Biochemist: The target is the growth arrest-specific protein 1 homolog from Caenorhabditis elegans.

Its sequence is: QEASEACTKALTDCENDLECQNRLAPLMAACSTNTCQPQCRSAVLNVYQNKLGRILLRSDATCIPGRDELRTCNFLPAESTVHCSLGKLACEGDLQCNSKFGVFMSECEADAARGACTDKCKTLLNQTIETSVGSVFSNCTCTARDDQLCTNLKDNLLGVCLKNTPGVTLSPSDNSITDAPGGNDLAD

The starting design, a 76-residue minibinder, is: PKKLSDEELFKYIKNNPSLSFLLKHFYRLKFGVKKVSDEDVFSVIKSPKLFNEFLDFLKDSGFPEERIEFLRRVRQ

Computed backbone of the complex, before any changes:
Amino acid sequence: QEASEACTKALTDCENDLECQNRLAPLMAACSTNTCQPQCRSAVLNVYQNKLGRILLRSDATCIPGRDELRTCNFLPAESTVHCSLGKLACEGDLQCNSKFGVFMSECEADAARGACTDKCKTLLNQTIETSVGSVFSNCTCTARDDQLCTNLKDNLLGVCLKNTPGVTLSPSDNSITDAPGGNDLAD
Amino acid sequence: PKKLSDEELFKYIKNNPSLSFLLKHFYRLKFGVKKVSDEDVFSVIKSPKLFNEFLDFLKDSGFPEERIEFLRRVRQ
């Protein structure tokens, strides 16, 4: 299938902008090995942080020569399952998602770092996931185990609250225990 | 390995979007210009020194070694 007009225009706009082309060149080079190498991962995230780069990556990517590798590595933001670091950047760029995610982080990050997630925090994360952009957090993934930023986000923040296991530190004044099963979490 | 003339290599690179983008980008960085013409691209291909610098740029950027070696061998 030919490259779409939307992708081609976005690519041209990026090429005509010095900052965007500087970010795009490492992607063009590094995402050509089919290995999802660290340089490719860094390049995609760097392109996404540029306004024109986001437009290009949010297109159908039909004009990007490394598209197949980007899809395999979960770096196409329009796909249903994306790399967790990309999902976080996408959320931060969306008004609704960022607002909900910001509240979740403010209230819950310290507890999650200890391996604990209260019922309030599970609710706050669910509110983030219910935004259209934030739904990515329900199933985002990490391509390589050496990708510590991604695995910390996935396993040590999101995963702590997405598990059906109640937080291990429970001293709520109103419920002497976890939940009833707050049971929602064990359906993983 | 097959050898390509300067004109054949130019055409090969122009027909490869990643290489075309990367060569123009290399040129912009090297010479500090905003626009890169076909003559500018051809000047890199004609110069063994600039072409080798371009290949080093590809290596440093993570471009596949097998494809870099192909370019090196067809130029000779």

Where does it sit?

Structural biologist: On a mostly helical site. Binder helix 2 lies against target Leu24, Ala25, Met28 and Ala29, a hydrophobic patch bordered by Glu15, Gln21, Asn22 and Pro65. A binder loop meets target Ser32, Thr33 and Gln37. All structures here are predicted, and every outcome is computed from their interfaces rather than measured.

Biochemist: What do S18A and P64A do?

Structural biologist: Binder Ser18 rests on target Pro65, and binder Pro64 on target Ser32 and Thr33. The predicted effect is strongly positive, making this the working design. Both alanines keep those contacts, and Ala64 adds a backbone hydrogen bond to target Ser32. Replacing proline frees a backbone NH, which may explain the gain, though neither mutation is isolated.

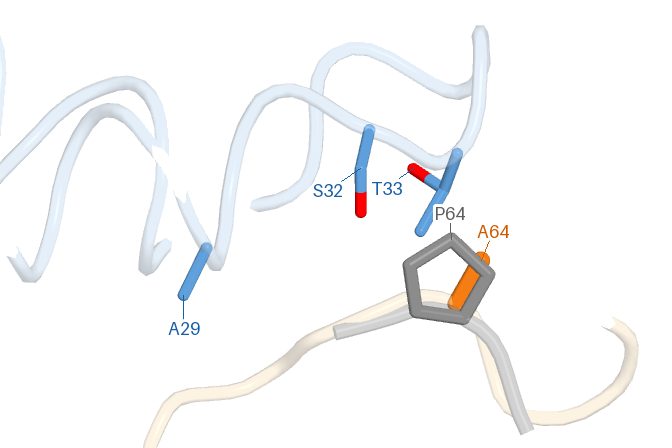
P64A beside target Ala29, Ser32 and Thr33, with the old side chain gray, the new one orange and target residues blue. Each close-up shows one of several predicted models, with close polar atoms joined by dashes; the description keeps to bonds found in a majority of the models.

Biochemist: And P17Y with A64N?

Structural biologist: Binder Pro17 grazes target Pro65, while binder Ala64 touches target Ser32 and Thr33. The pair has a positive predicted effect and is carried forward. Tyr17 reaches target Leu11, Glu15, Met28 and Pro65, hydrogen-bonding to Glu15. Asn64 loses target Thr33 but keeps the Ser32 bond and adds one to that residue's backbone. Either change could be helping.

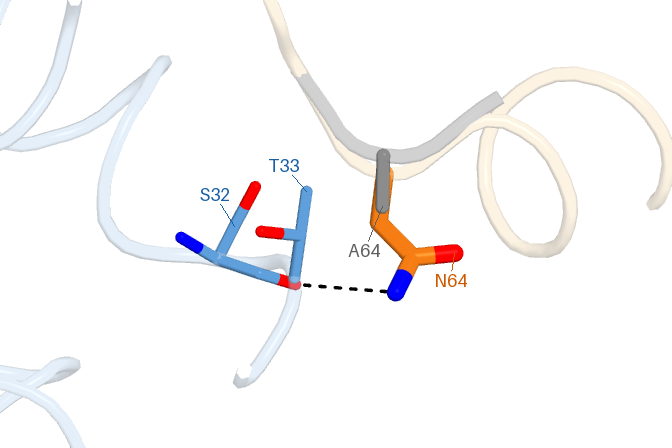
A64N beside target Ser32 and Thr33.

Biochemist: What about G62I and N64A?

Structural biologist: Binder Gly62 hydrogen-bonds through its backbone to target Gln37, and binder Asn64 holds target Ser32. The predicted effect is strongly negative, so the working design stands. Ile62 adds contact with target Gln39, but Ala64 lacks the side-chain bond, and binder Tyr17 loses packing against target Glu15 and Pro65. The missing amide may matter, or branched isoleucine may suit the loop poorly.

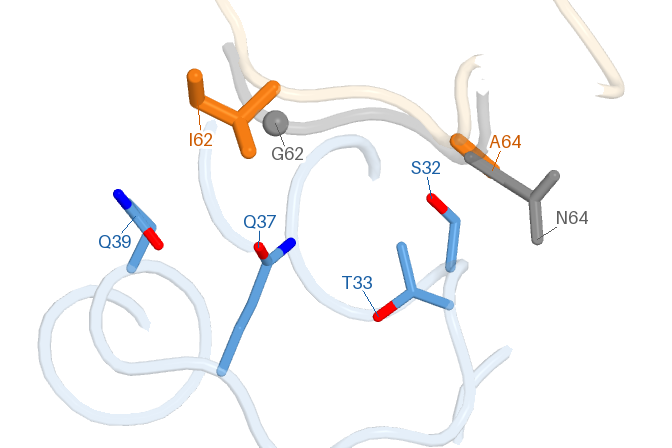
G62I and N64A with target Ser32, Thr33, Gln37 and Gln39.

Biochemist: How do S61W and F63L fare?

Structural biologist: Binder Ser61 only brushes target Ala29 and Ala30; binder Phe63 lies against target Ala29 and Ser32. Their replacement has a large negative predicted effect. Trp61 reaches target Ala25 and Pro26, while Leu63 retains only Ala29. Binder Asn64 loses its bond to the target Ser32 backbone, and helix 2 sheds contacts too, suggesting that the redistributed bulk shifts the binder.

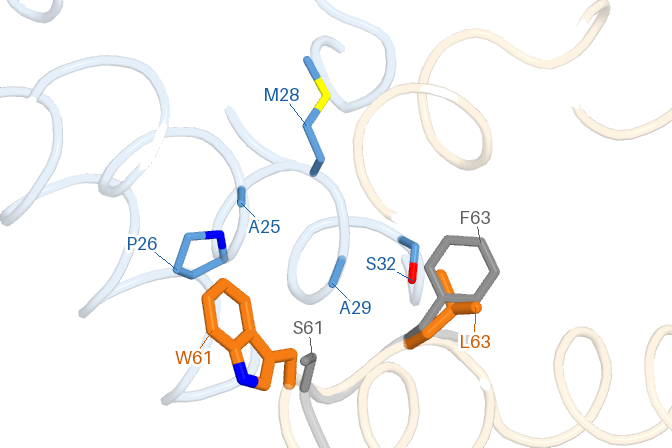
F63L and S61W with target Ala25, Pro26, Met28, Ala29 and Ser32.

Biochemist: And S61F with N64S?

Structural biologist: Again binder Ser61 starts at the edge of target Ala29 and Ala30, with binder Asn64 bonded to target Ser32. The effect is predicted to be strongly negative. The binder has no reliable placement, so contacts cannot explain why.

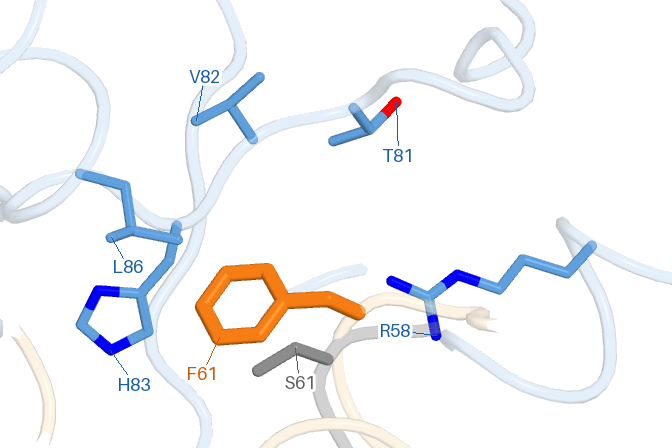
S61F, with the old binder laid onto the new pose, near target Arg58, Thr81, Val82, His83 and Leu86.

Biochemist: What happens with Y17I and L22M?

Structural biologist: Binder Tyr17 spans target Leu11, Glu15, Met28 and Pro65; binder Leu22 covers target Ala25, Met28 and Ala29. Here the predicted effect is strongly negative. Ile17 keeps only target Pro65, while Met22 retains leucine's partners. New salt bridges from binder Lys24 and Arg28 to target Glu15 do not compensate. Flexible methionine may fit the patch less snugly.

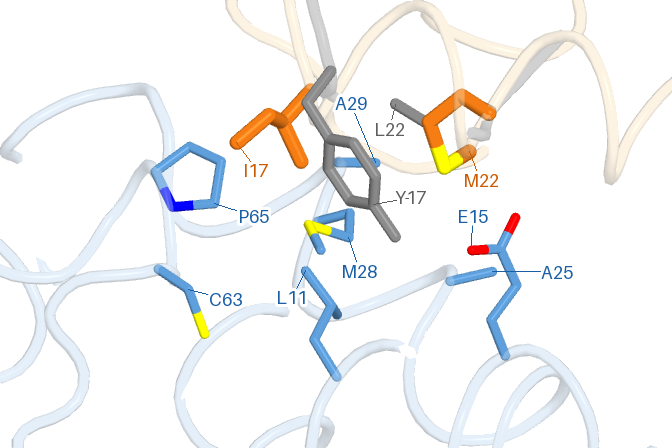
Y17I and L22M with target Leu11, Glu15, Ala25, Met28, Ala29 and Pro65.

Biochemist: What about R28Y with S61F?

Structural biologist: Binder Arg28 touches target Leu18 and hydrogen-bonds to Gln21 and Asn22, while binder Ser61 skims target Ala29 and Ala30. A large negative effect is predicted. Tyr28 keeps the Leu18 contact without those bonds, and Phe61 meets target Ala25, Pro26 and Ala29. Lost polar contacts or crowding at binder position 61 could be responsible.

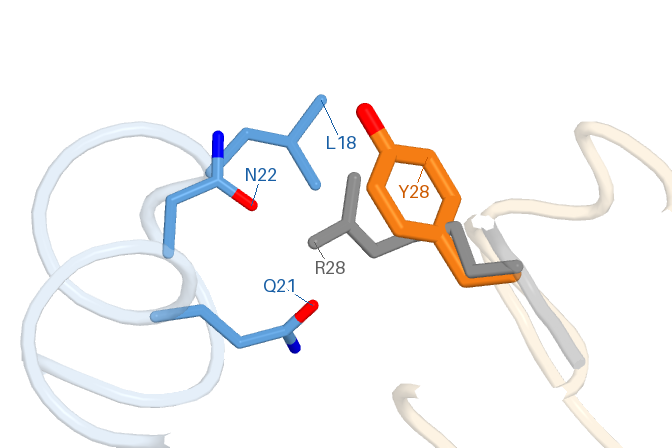
R28Y beside target Leu18, Gln21 and Asn22.

Biochemist: And L22M with H25R?

Structural biologist: Binder Leu22 sits on target Ala25, Met28 and Ala29, and binder His25 on target Asn22 and Ala25. This design's predicted effect is strongly negative. Its modelled position is too uncertain to reveal new contacts or a cause.

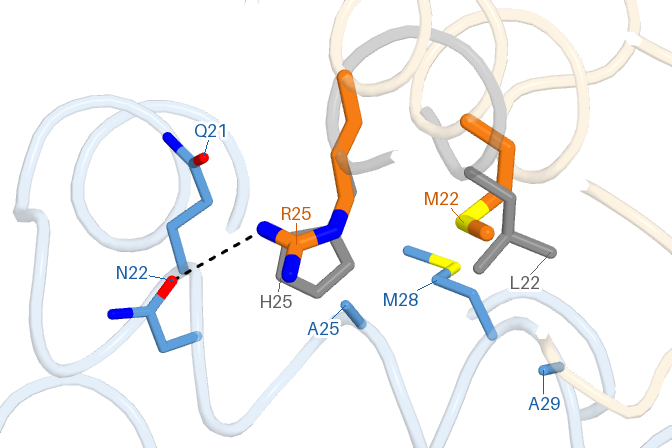
H25R and L22M with target Gln21, Asn22, Ala25, Met28 and Ala29.

Biochemist: Suppose H25R comes with Y17I?

Structural biologist: Binder His25 starts against target Asn22 and Ala25, and binder Tyr17 against target Leu11, Glu15, Met28 and Pro65. The predicted effect is negative. Ile17 touches target Met28 and Cys63, and Arg25 hydrogen-bonds to target Gln21 and Asn22. However, binder Arg28 loses its bond to target Asn22, and binder Leu22 leaves target Ala25. The longer arginine may displace its neighbours' interactions.

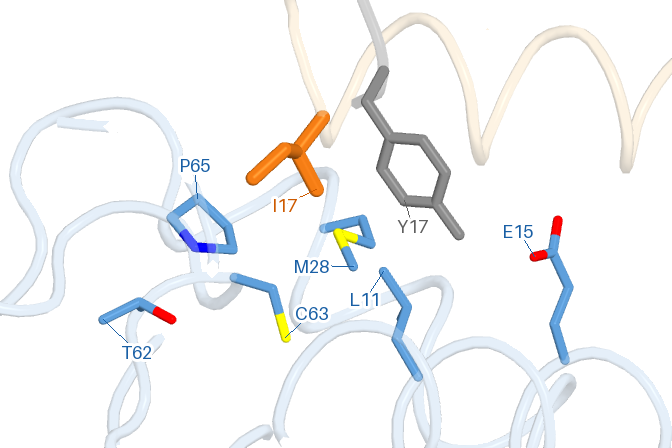
Y17I near target Leu11, Glu15, Met28, Cys63 and Pro65.

Biochemist: What do F21M and G62N do?

Structural biologist: Binder Phe21 nestles among target Glu15, Gln21, Leu24, Ala25 and Met28; binder Gly62 has its backbone bond to target Gln37. Together the mutations have a strongly negative predicted effect. Met21 loses target Gln21 and Met28, although Asn62 gains target Gln39. A broad aromatic ring probably fills this surface better than a slender chain.

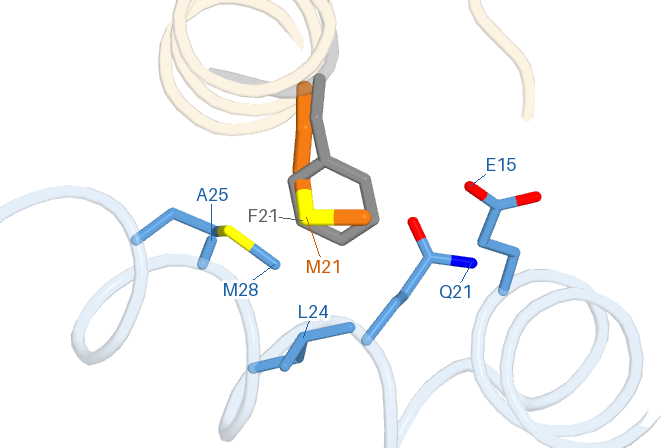
F21M among target Glu15, Gln21, Leu24, Ala25 and Met28.

Biochemist: And L22Y with H25R?

Structural biologist: Binder Leu22 contacts target Ala25, Met28 and Ala29, beside binder His25 on target Asn22 and Ala25. The predicted effect is negative, and large. Tyr22 hydrogen-bonds to the target Ala25 backbone, and Arg25 to target Gln21 and Asn22. Yet the bonds from binder Arg28 to target Asn22 and binder Gly62 to target Gln37 disappear. The larger side chains may unsettle the surrounding fit.

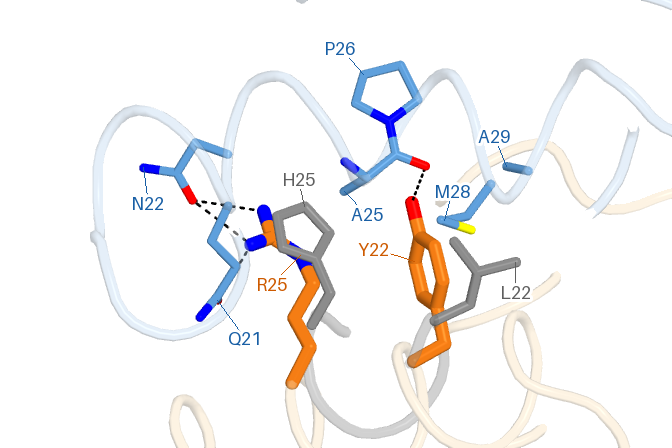
L22Y and H25R with target Gln21, Asn22, Ala25, Met28 and Ala29.

Biochemist: How about Y17P and G62H?

Structural biologist: Binder Tyr17 covers target Leu11, Glu15, Met28 and Pro65, while binder Gly62 offers just its backbone to target Gln37. The predicted effect is positive, and this becomes the working design. Pro17 hardly reaches target Pro65, but His62 keeps the backbone bond and adds target Gln39, and binder His25 hydrogen-bonds to target Gln21. Tyrosine's contacts appear dispensable. Histidine may suit the loop, though reaching Gln39 is no guarantee, since isoleucine and asparagine do that too.

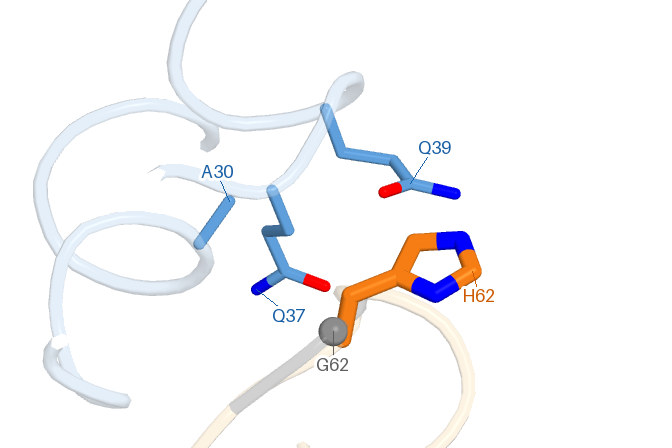
G62H beside target Ala30, Gln37 and Gln39.

Biochemist: What happens with F21Y and H62F?

Structural biologist: Binder Phe21 contacts target Glu15, Gln21, Leu24, Ala25 and Met28, and binder His62 meets target Gln37 and Gln39. The predicted effect is about neutral, leaving the working design unchanged. Tyr21 keeps most of the packing and hydrogen-bonds to the target Gln21 backbone, while binder His25 loses its bond to that residue. Phe62 reproduces histidine's contacts. Ring shape may be what matters at both positions.

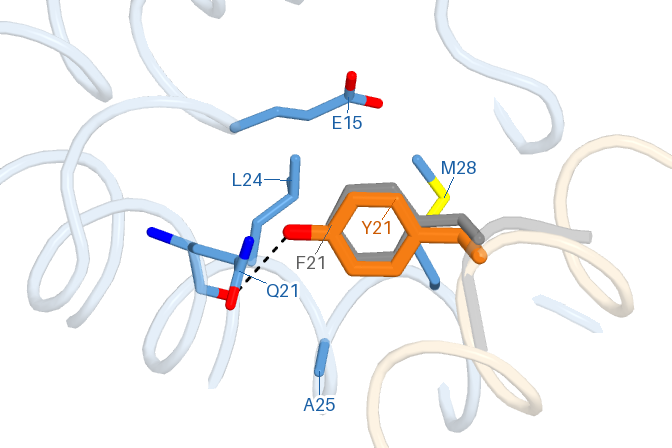
F21Y among target Glu15, Gln21, Leu24, Ala25 and Met28.

Biochemist: And S61N with H62G?

Structural biologist: Binder Ser61 grazes target Ala29 and Ala30, and binder His62 engages target Gln37 and Gln39. A negative effect is predicted. Asn61 makes only glancing contacts, while Gly62 keeps the backbone bond but loses target Gln39. That fits a useful ring at binder position 62, although S61N may contribute.

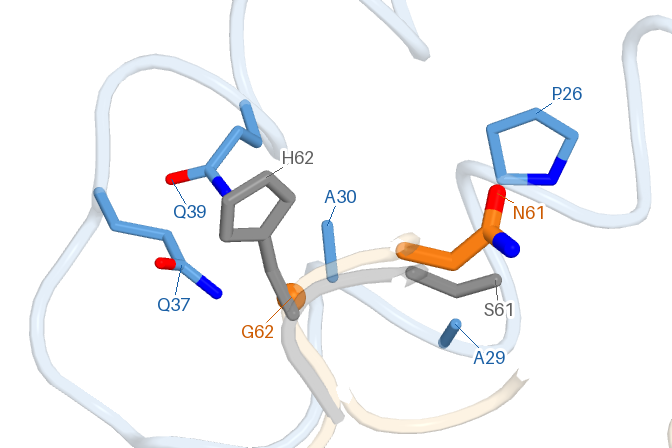
H62G and S61N with target Pro26, Ala29, Ala30, Gln37 and Gln39.

Biochemist: Which design is best overall?

Structural biologist: The one carrying S18A, G62H and P64N relative to the start. Their combined predicted effect is strongly positive, and the interface is confidently modelled.

Its sequence is: PKKLSDEELFKYIKNNPALSFLLKHFYRLKFGVKKVSDEDVFSVIKSPKLFNEFLDFLKDSHFNEERIEFLRRVRQ

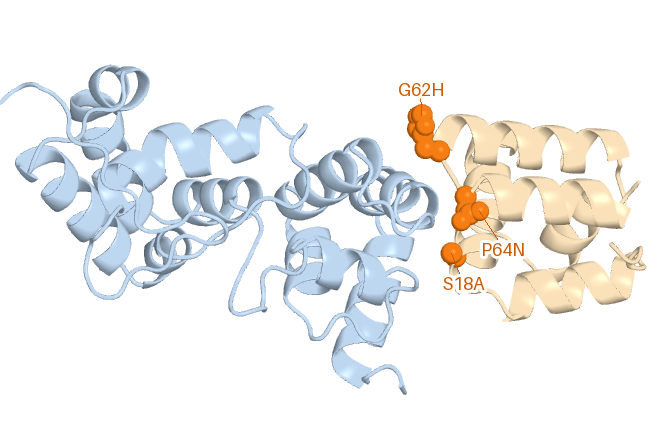
The final complex, with the target pale blue, the binder pale orange and side chains that differ from the start as orange spheres.

Biochemist: So what does this target want from a binder?

Structural biologist: Because the mutations come in pairs, individual preferences are inferences. On binder helix 2, the predictions favor an aromatic ring at 21 and leucine at 22 over the hydrophobic patch, with small Ala18 against target Pro65. Binder His25 and Arg28 serve the polar rim: both hydrogen-bond to target Gln21, and the arginine forms a salt bridge with target Glu15.

In the binder loop, they favor a ring at 62 against target Gln39, with its backbone bonded to Gln37. Binder Phe63 covers target Ala29 and Ser32, and binder Asn64 holds that serine through both backbone and side chain.

They disfavor designs with bulky rings at binder position 61, isoleucine at 17, methionine at 21, methionine or tyrosine at 22, arginine at 25 or tyrosine at 28, even when new contacts appear.